Side-chain replacements in a nanobody against a Marvinvirus minor tail protein

The target is the minor tail protein of Marvinvirus, possibly a single domain of it: MLTEVDIEARIEAGRSAAESAAAHGPIEHKPFGQTSPVIYPYTYWYVYGYNQYVDEVNGAGGSEE

The starting binder is this nanobody, numbered sequentially along its chain: EVQLVESGGGVVQPGGSLRLSCAASGFTLRLFFEYWYRQAAGIERELIASIDDDGITDYVDSVKGRFTISRDNSENTMYLQMNSLRAEDTGLYYCAALRIRRRRRIRVKFYWGQGTLVTVSS

Predicted complex (target, then binder):
């Protein structure tokens, strides 16, 4: 079972990957594809974090809730 | 204060149905990811269904087509409709809500209900 810390780490890893990609040019969302918060939770949260950063860079990010 | 309260568990025969409820107070459910977990005796708690803040749902294969997670934002309540129940569905069912916040760092917090017991026996 994923813990809060596990999910935080995966989201941060996705965000870091997007940040690195942004240094090399425009970035866009990764598709969630075959990922799932139930079946493939690590990949899901990684993509979630990546796309969260893309939204921030492209001006679509919102306030936390 | 954040609180989740499950209800609707009980004893049912194989092939029967139950509808579980998870009422939230102290926060607005639509802003979180919501989950149902179950725990059979001697087994670790298992995530079985999720609904995200956009209403996108997902399920483990063993319940797909039989269980439906939903959310009623006007009632601040989440549901699990359980159809075609089997003996292996017996267990303690928990709702959970997951809050994701970002300031400097990502912060994740789970909130848990107390559990409601579902017994499927003939």
């Amino acid at each position: 079972m994923l813990t809060e810390v596990d999910i935080e780490a995966r989201i941060e890893a996705g965000r870091s990957a997007a940040e690195s990609a942004a240094a090399h040019g425009p970035i866009e969302h990764k598709p969630f594809g075959q990922t799932s918060p139930v079946i493939y939770p690590y990949t899901y949260w990684y993509v979630y974090g990546y796309n969260q950063y893309v939204d921030e860079v492209n001006g679509a990010g919102g306030s936390e809730e | 204060e954040v609180q989740l309260v499950e209800s609707g568990g009980g004893v049912v025969q194989p092939g029967g149905s139950l509808r579980l409820s998870c009422a939230a107070s102290g926060f607005t459910l639509r802003l979180f990811f919501e989950y149902w977990y179950r725990q059979a005796a001697g087994i670790e708690r298992e995530l079985i269904a999720s609904i995200d803040d956009d209403g996108i749902t997902d399920y483990v294969d063993s319940v797909k087509g039989r269980f439906t997670i939903s959310r009623d934002n006007s009632e601040n309540t989440m549901y699990l409709q359980m159809n075609s129940l089997r003996a292996e569905d017996t267990g303690l069912y928990y709702c959970a809500a997951l809050r994701i916040r970002r300031r400097r760092r990502i912060r994740v917090k789970f909130y848990w209900g107390q559990g409601t017991l579902v017994t499927v026996s003939s």

All structures and outcomes here are computed predictions, and none has been measured in the laboratory.

The first variant changes the binder's Asp58 to Trp and Tyr59 to Asp in CDR2, and Ile100 to Asn in CDR3. Asp58 hydrogen-bonds to target Ser36 and rests on Val38, Tyr59 grazes target Val38 and Ile39, and Ile100 lies against target Ile11, Trp45 and Tyr48. According to the model, these replacements probably lower affinity sharply, so the starting design remains the running best. No reliable binding pose emerges. Polar Asn may suit that hydrophobic patch poorly, but any of the three replacements could be responsible.

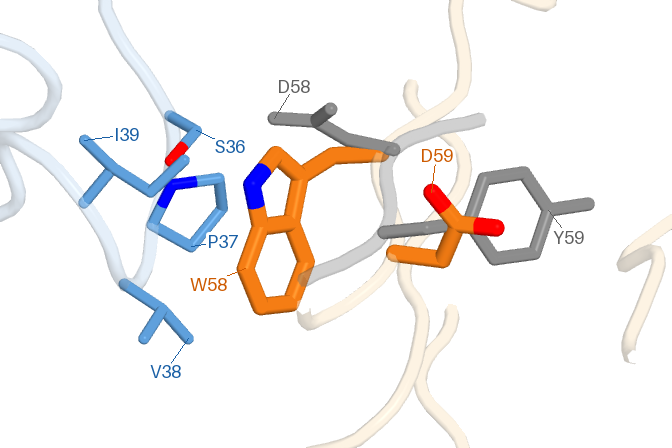
Binder Asp58 to Trp and Tyr59 to Asp near target Ser36 through Ile39, with old side chains gray, new ones orange and target residues blue. Throughout, dashed lines are the polar contacts of just the one model drawn; the discussion ignores those that don't recur across predictions.

Next, binder Arg102 becomes Gln and Val108 becomes Arg, both in CDR3. Arg102 forms a salt bridge with target Glu56 while leaning on the like-charged Arg15. Val108 sits against target Glu4, Ile7 and Glu8, with a backbone hydrogen bond to Glu8. Predicted binding falls far below the running best, and both replacements are dropped. The model cannot place this binder with confidence. Gln cannot keep the salt bridge, and Arg may be too long for position 108 despite the nearby acids.

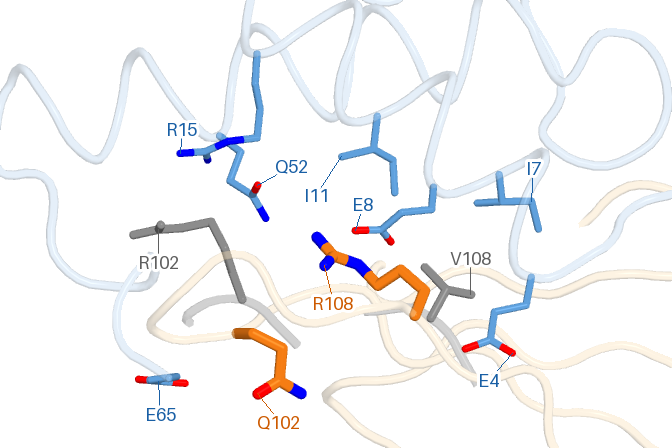
Binder Val108 to Arg and Arg102 to Gln, with target Glu4, Ile7, Glu8 and Arg15.

Another variant changes binder Phe33 to Ile in CDR1, Ser50 to Met in CDR2 and Lys109 to Gly in CDR3. Phe33 nestles against target Tyr44, Trp45 and Tyr48, whereas Ser50 only brushes target Pro37 and Val38, and Lys109 target Glu4. The predicted outcome is a large loss of affinity, and the variant is discarded. Its pose is uncertain. Removing a ring from an aromatic cluster is a plausible cause, though that change is not isolated.

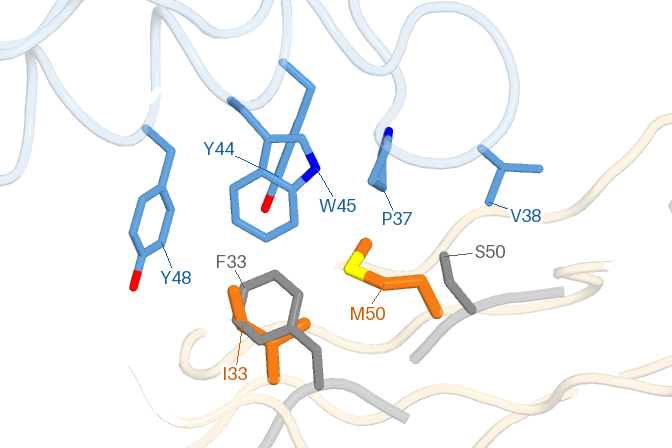
Binder Phe33 to Ile and Ser50 to Met, with target Pro37, Val38, Tyr44, Trp45 and Tyr48.

In the binder's CDR3, Ile106 to Thr, Lys109 to Arg and Phe110 to Ile come together. Ile106 touches target Glu8, Ile11, Glu12 and Arg15, Lys109 skims target Glu4, and Phe110 covers target Glu4 and Ile7. With these applied, binding is predicted to be enhanced, and this becomes the running best. Thr106 stays against target Ile11 and Glu12, adding a hydrogen bond to Glu12 beside an existing backbone one. Arg109 remains peripheral, and Ile110 keeps its packing and backbone bond with target Glu4 but leaves Ile7. Binder Arg102 switches its salt bridge from target Glu56 to Glu12. Better polar pairing around Glu12 may explain the gain, although no single replacement can be credited.

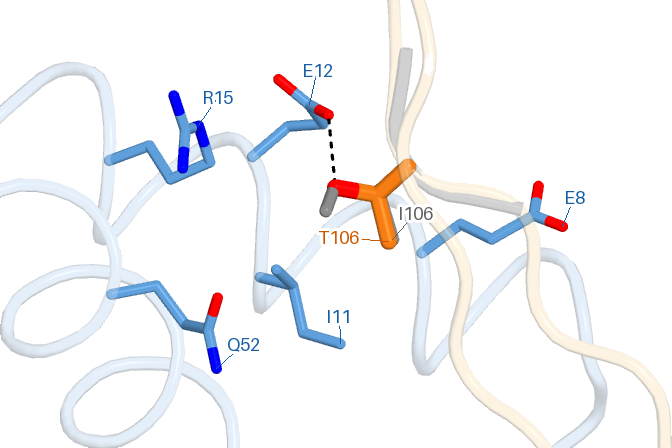
Binder Ile106 to Thr, with target Glu8, Ile11, Glu12 and Arg15.

Binder Val108 to Tyr alters the residue lying against target Glu4, Ile7 and Glu8. It renders the binder far less potent in the model and is not kept. No dependable pose is found, but a large ring probably crowds a spot where the binder's backbone runs close to the target helix.

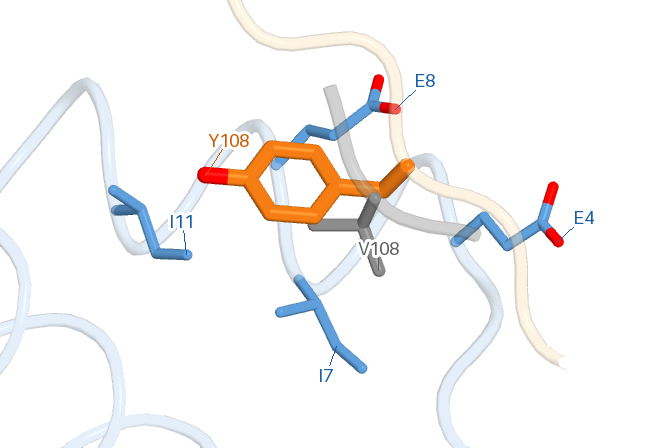
Binder Val108 to Tyr, laid onto the earlier design's pose beside target Glu4, Ile7, Glu8 and Ile11.

Binder Ile100 to Met changes the side chain facing target Ile11, Trp45 and Tyr48. Predicted affinity is compromised, so Ile stays. Met retains both aromatic partners but loses Ile11. Binder Thr106 also gives up its packing and added hydrogen bond at target Glu12 and bonds to Gln52, while binder Arg102 regains target Glu56. Hydrophobicity alone seems insufficient here, and the branched shape of Ile may matter.

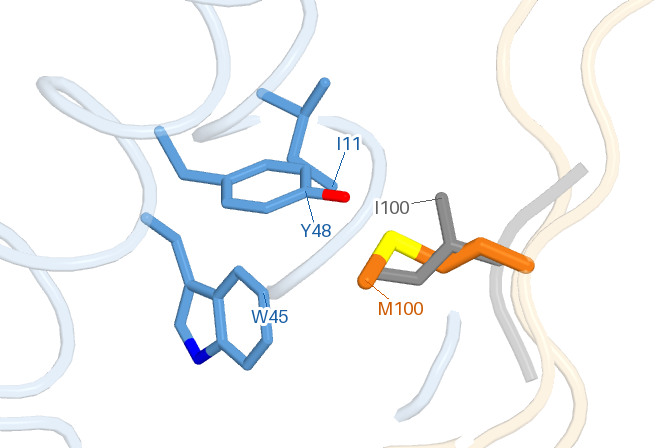
Binder Ile100 to Met, with target Ile11, Trp45 and Tyr48.

Binder Leu98, a CDR3 residue resting on target Trp45, next becomes Phe. The model suggests that this lowers affinity, and Leu is retained. Phe contacts target Ile7 instead of Trp45, perhaps because the ring is too bulky to settle where Leu does.

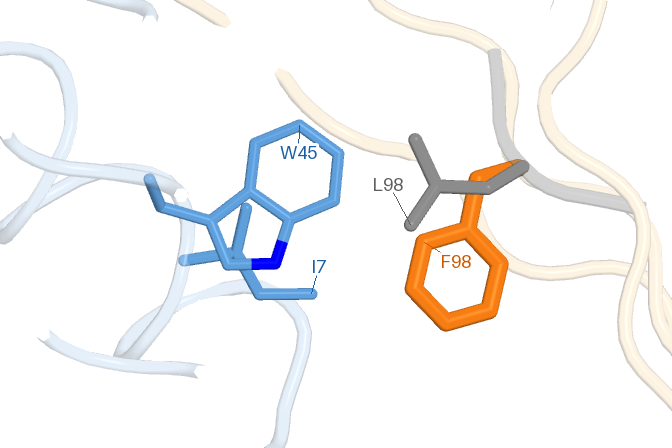
Binder Leu98 to Phe, with target Ile7 and Trp45.

The following variant pairs binder Tyr35 to Val in CDR1 with Ile100 to Lys. Tyr35 lightly touches target Trp45, part of the patch that Ile100 covers. Computed binding is far down against the running best, and neither is kept. There is no trustworthy pose, but burying a charge among hydrophobic residues is a likely cost.

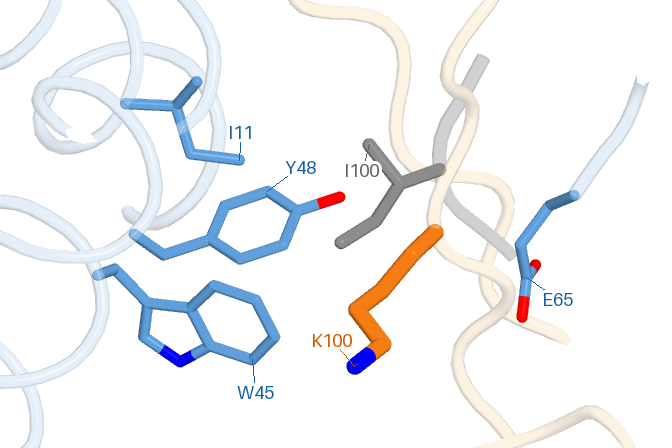
Binder Ile100 to Lys, with target Ile11, Trp45 and Tyr48.

Binder Tyr59 to Phe is then combined with Ile100 to Tyr. Tyr59 sits at the fringe of target Val38 and Ile39, and Ile100 against target Ile11, Trp45 and Tyr48. The prediction is a large loss of affinity, so the running best stands. The binder finds no convincing placement. Since the change at 59 is conservative and peripheral, bulk at 100 is the likelier cause.

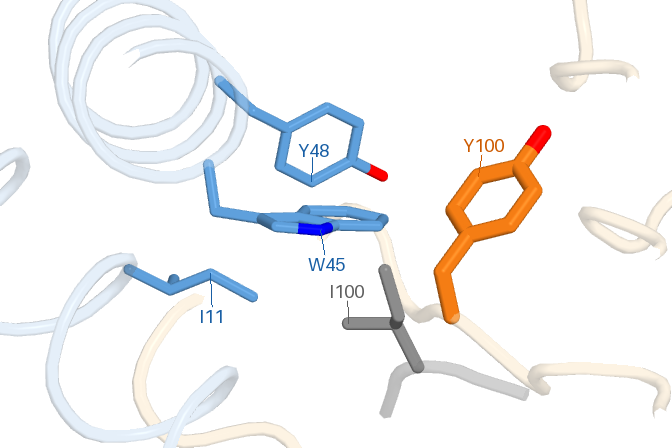
Binder Ile100 to Tyr, with target Ile11, Trp45 and Tyr48.

Binder Thr28 to Ile in CDR1 and Asp53 to Ser in CDR2 affect residues with no lasting target contact. With both applied, modelled binding is roughly maintained, and the running best is unchanged. The new side chains do not engage the target either, which probably explains the indifference.

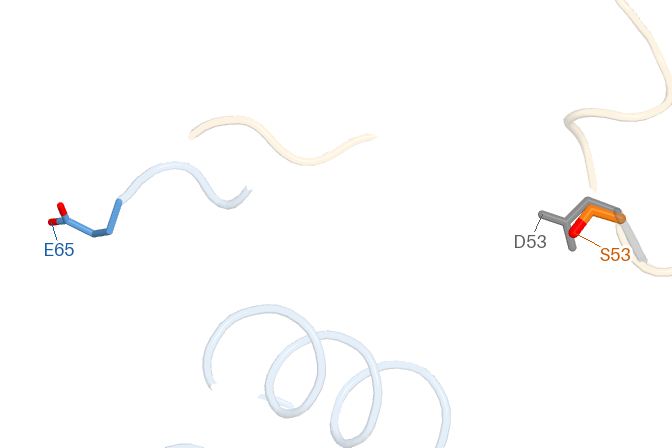
Binder Asp53 to Ser, with target Glu65.

Next come binder Leu98 to Gln, Ile100 to Leu and Val108 to Asp. Together the old residues span target Glu4, Ile7, Glu8 and Ile11 on one helix and Trp45 and Tyr48 on another. The replacements leave the binder far less potent by prediction and are dropped. No clear pose results. Asp may be repelled by the glutamates and Gln may weaken hydrophobic packing, while the effect of Leu cannot be separated.

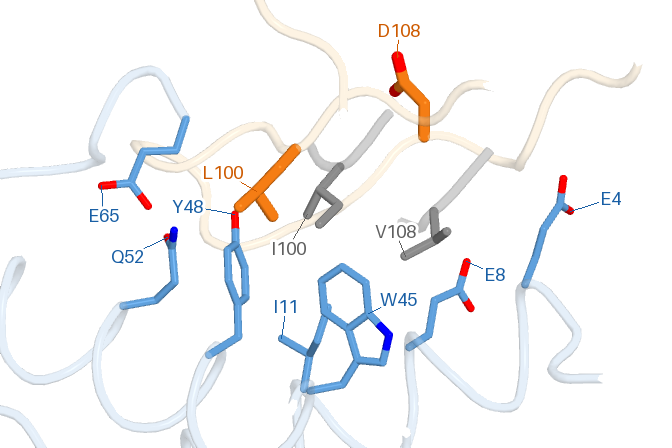
Binder Val108 to Asp and Ile100 to Leu, laid onto the earlier design's pose beside target Glu4, Glu8, Ile11, Trp45 and Tyr48.

Binder Val108, still against target Glu4, Ile7 and Glu8, now becomes Phe. Expected affinity is severely compromised, and Val stays. The model settles on no pose. Phe fares like Tyr without having its hydroxyl, which points to ring size as the problem.

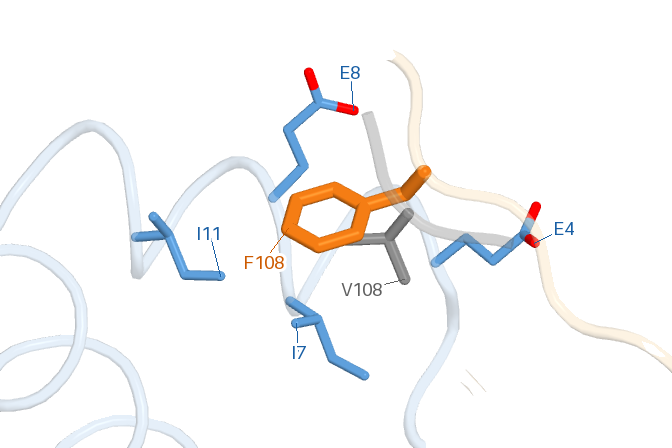
Binder Val108 to Phe, with target Glu4, Ile7, Glu8 and Ile11.

Binder Asp58 to Ser changes a residue that hydrogen-bonds to Ser36 and currently rests on Pro37 and Val38 in a target loop. Per the model, this probably boosts affinity, and Ser58 joins the running best. The hydrogen bond survives while the packing recedes, so contacts alone do not explain the gain. A neutral hydroxyl may make that bond at a lower cost in shed water than a carboxylate.

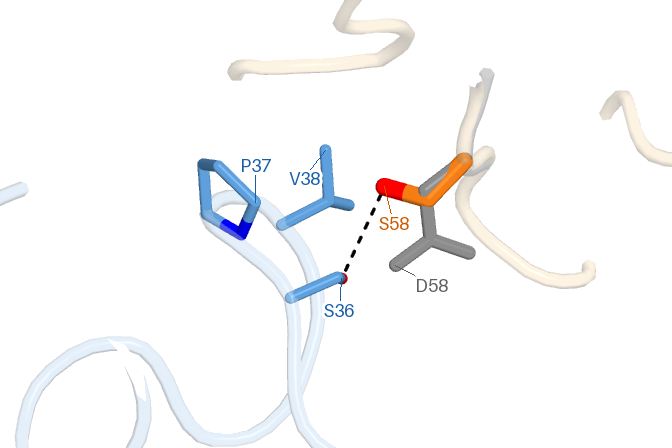
Binder Asp58 to Ser, with target Ser36, Pro37 and Val38.

Binder Ile100 to Phe and Val108 to Lys alter the contacts with the target's Trp45 patch and its Glu4 to Glu8 stretch, respectively. Predicted binding drops far below the running best, and both are rejected. The pose is unresolved, though both new side chains may be too large for their sites.

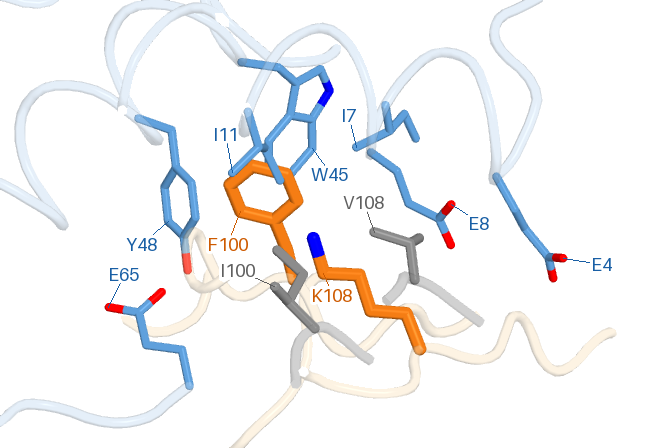
Binder Val108 to Lys and Ile100 to Phe, laid onto the earlier design's pose beside target Glu4, Glu8, Ile11, Trp45 and Tyr48.

Binder Asp53 to Met accompanies Leu98 to Val. Asp53 has no steady partner, and Leu98 touches target Trp45. The predicted outcome is essentially no change in affinity, and neither is adopted. Met53 stays unengaged, while Val98 merely grazes target Ile7. Position 98 thus appears to tolerate a smaller aliphatic residue, even without the Trp45 contact.

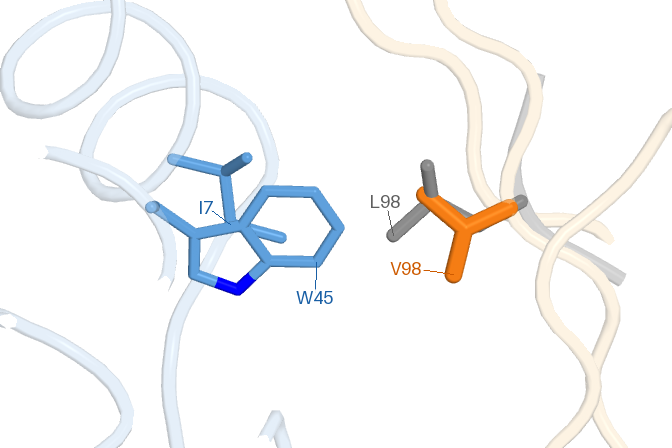
Binder Leu98 to Val, with target Ile7 and Trp45.

In CDR1, binder Phe32 becomes Pro and Tyr35 becomes Leu. Phe32 makes no consistent target contact, and Tyr35 now lies against target Pro37. With these applied, binding is expected to be enhanced, and both are carried forward. Neither new residue holds a target contact, but binder Leu47 gains one with Pro37. The benefit may be indirect, through loop shape or repacking, and cannot be assigned to either replacement.

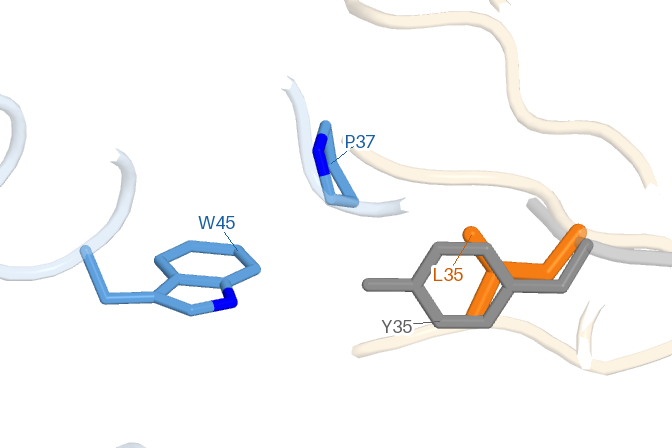
Binder Tyr35 to Leu, with target Pro37 and Trp45.

That variant is the overall best, carrying Phe32 to Pro, Tyr35 to Leu, Asp58 to Ser, Ile106 to Thr, Lys109 to Arg and Phe110 to Ile. It is predicted to bind far better than the starting design, with moderate confidence in its interface.

Its sequence is: EVQLVESGGGVVQPGGSLRLSCAASGFTLRLPFELWYRQAAGIERELIASIDDDGITSYVDSVKGRFTISRDNSENTMYLQMNSLRAEDTGLYYCAALRIRRRRRTRVRIYWGQGTLVTVSS

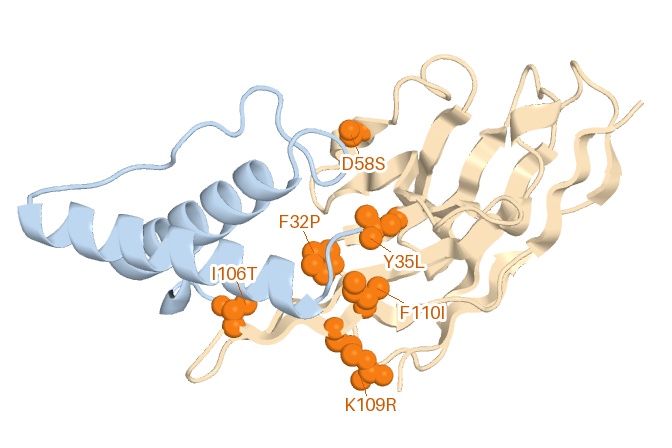
The whole final complex, with the target pale blue, the binder pale orange and side chains that differ from the start as orange spheres.

Against this target, the predictions favor a closely fitted hydrophobic center: binder Phe33 on target Tyr44, Trp45 and Tyr48, Ile100 between target Ile11 and the aromatics, compact Val108 beside target Ile7, and a modest aliphatic residue at 98. Backbone hydrogen bonds link binder positions 106, 108 and 110 to target Glu12, Glu8 and Glu4. Around this center, the predictions favor Ser58 facing target Ser36 and, as part of a combined change, Thr106 joining Arg102 at target Glu12. The binder's framework also makes contacts, never varied here, with Leu47 and Val60 on target Val38, and Tyr37, Arg45 and Trp112 on target Met1. The clearest things to avoid are aromatic rings at binder positions 108 and 98, and Met at 100. Charges at 108, other replacements of Ile100 and loss of the Phe33 ring also look unfavorable, though they appear only in combinations.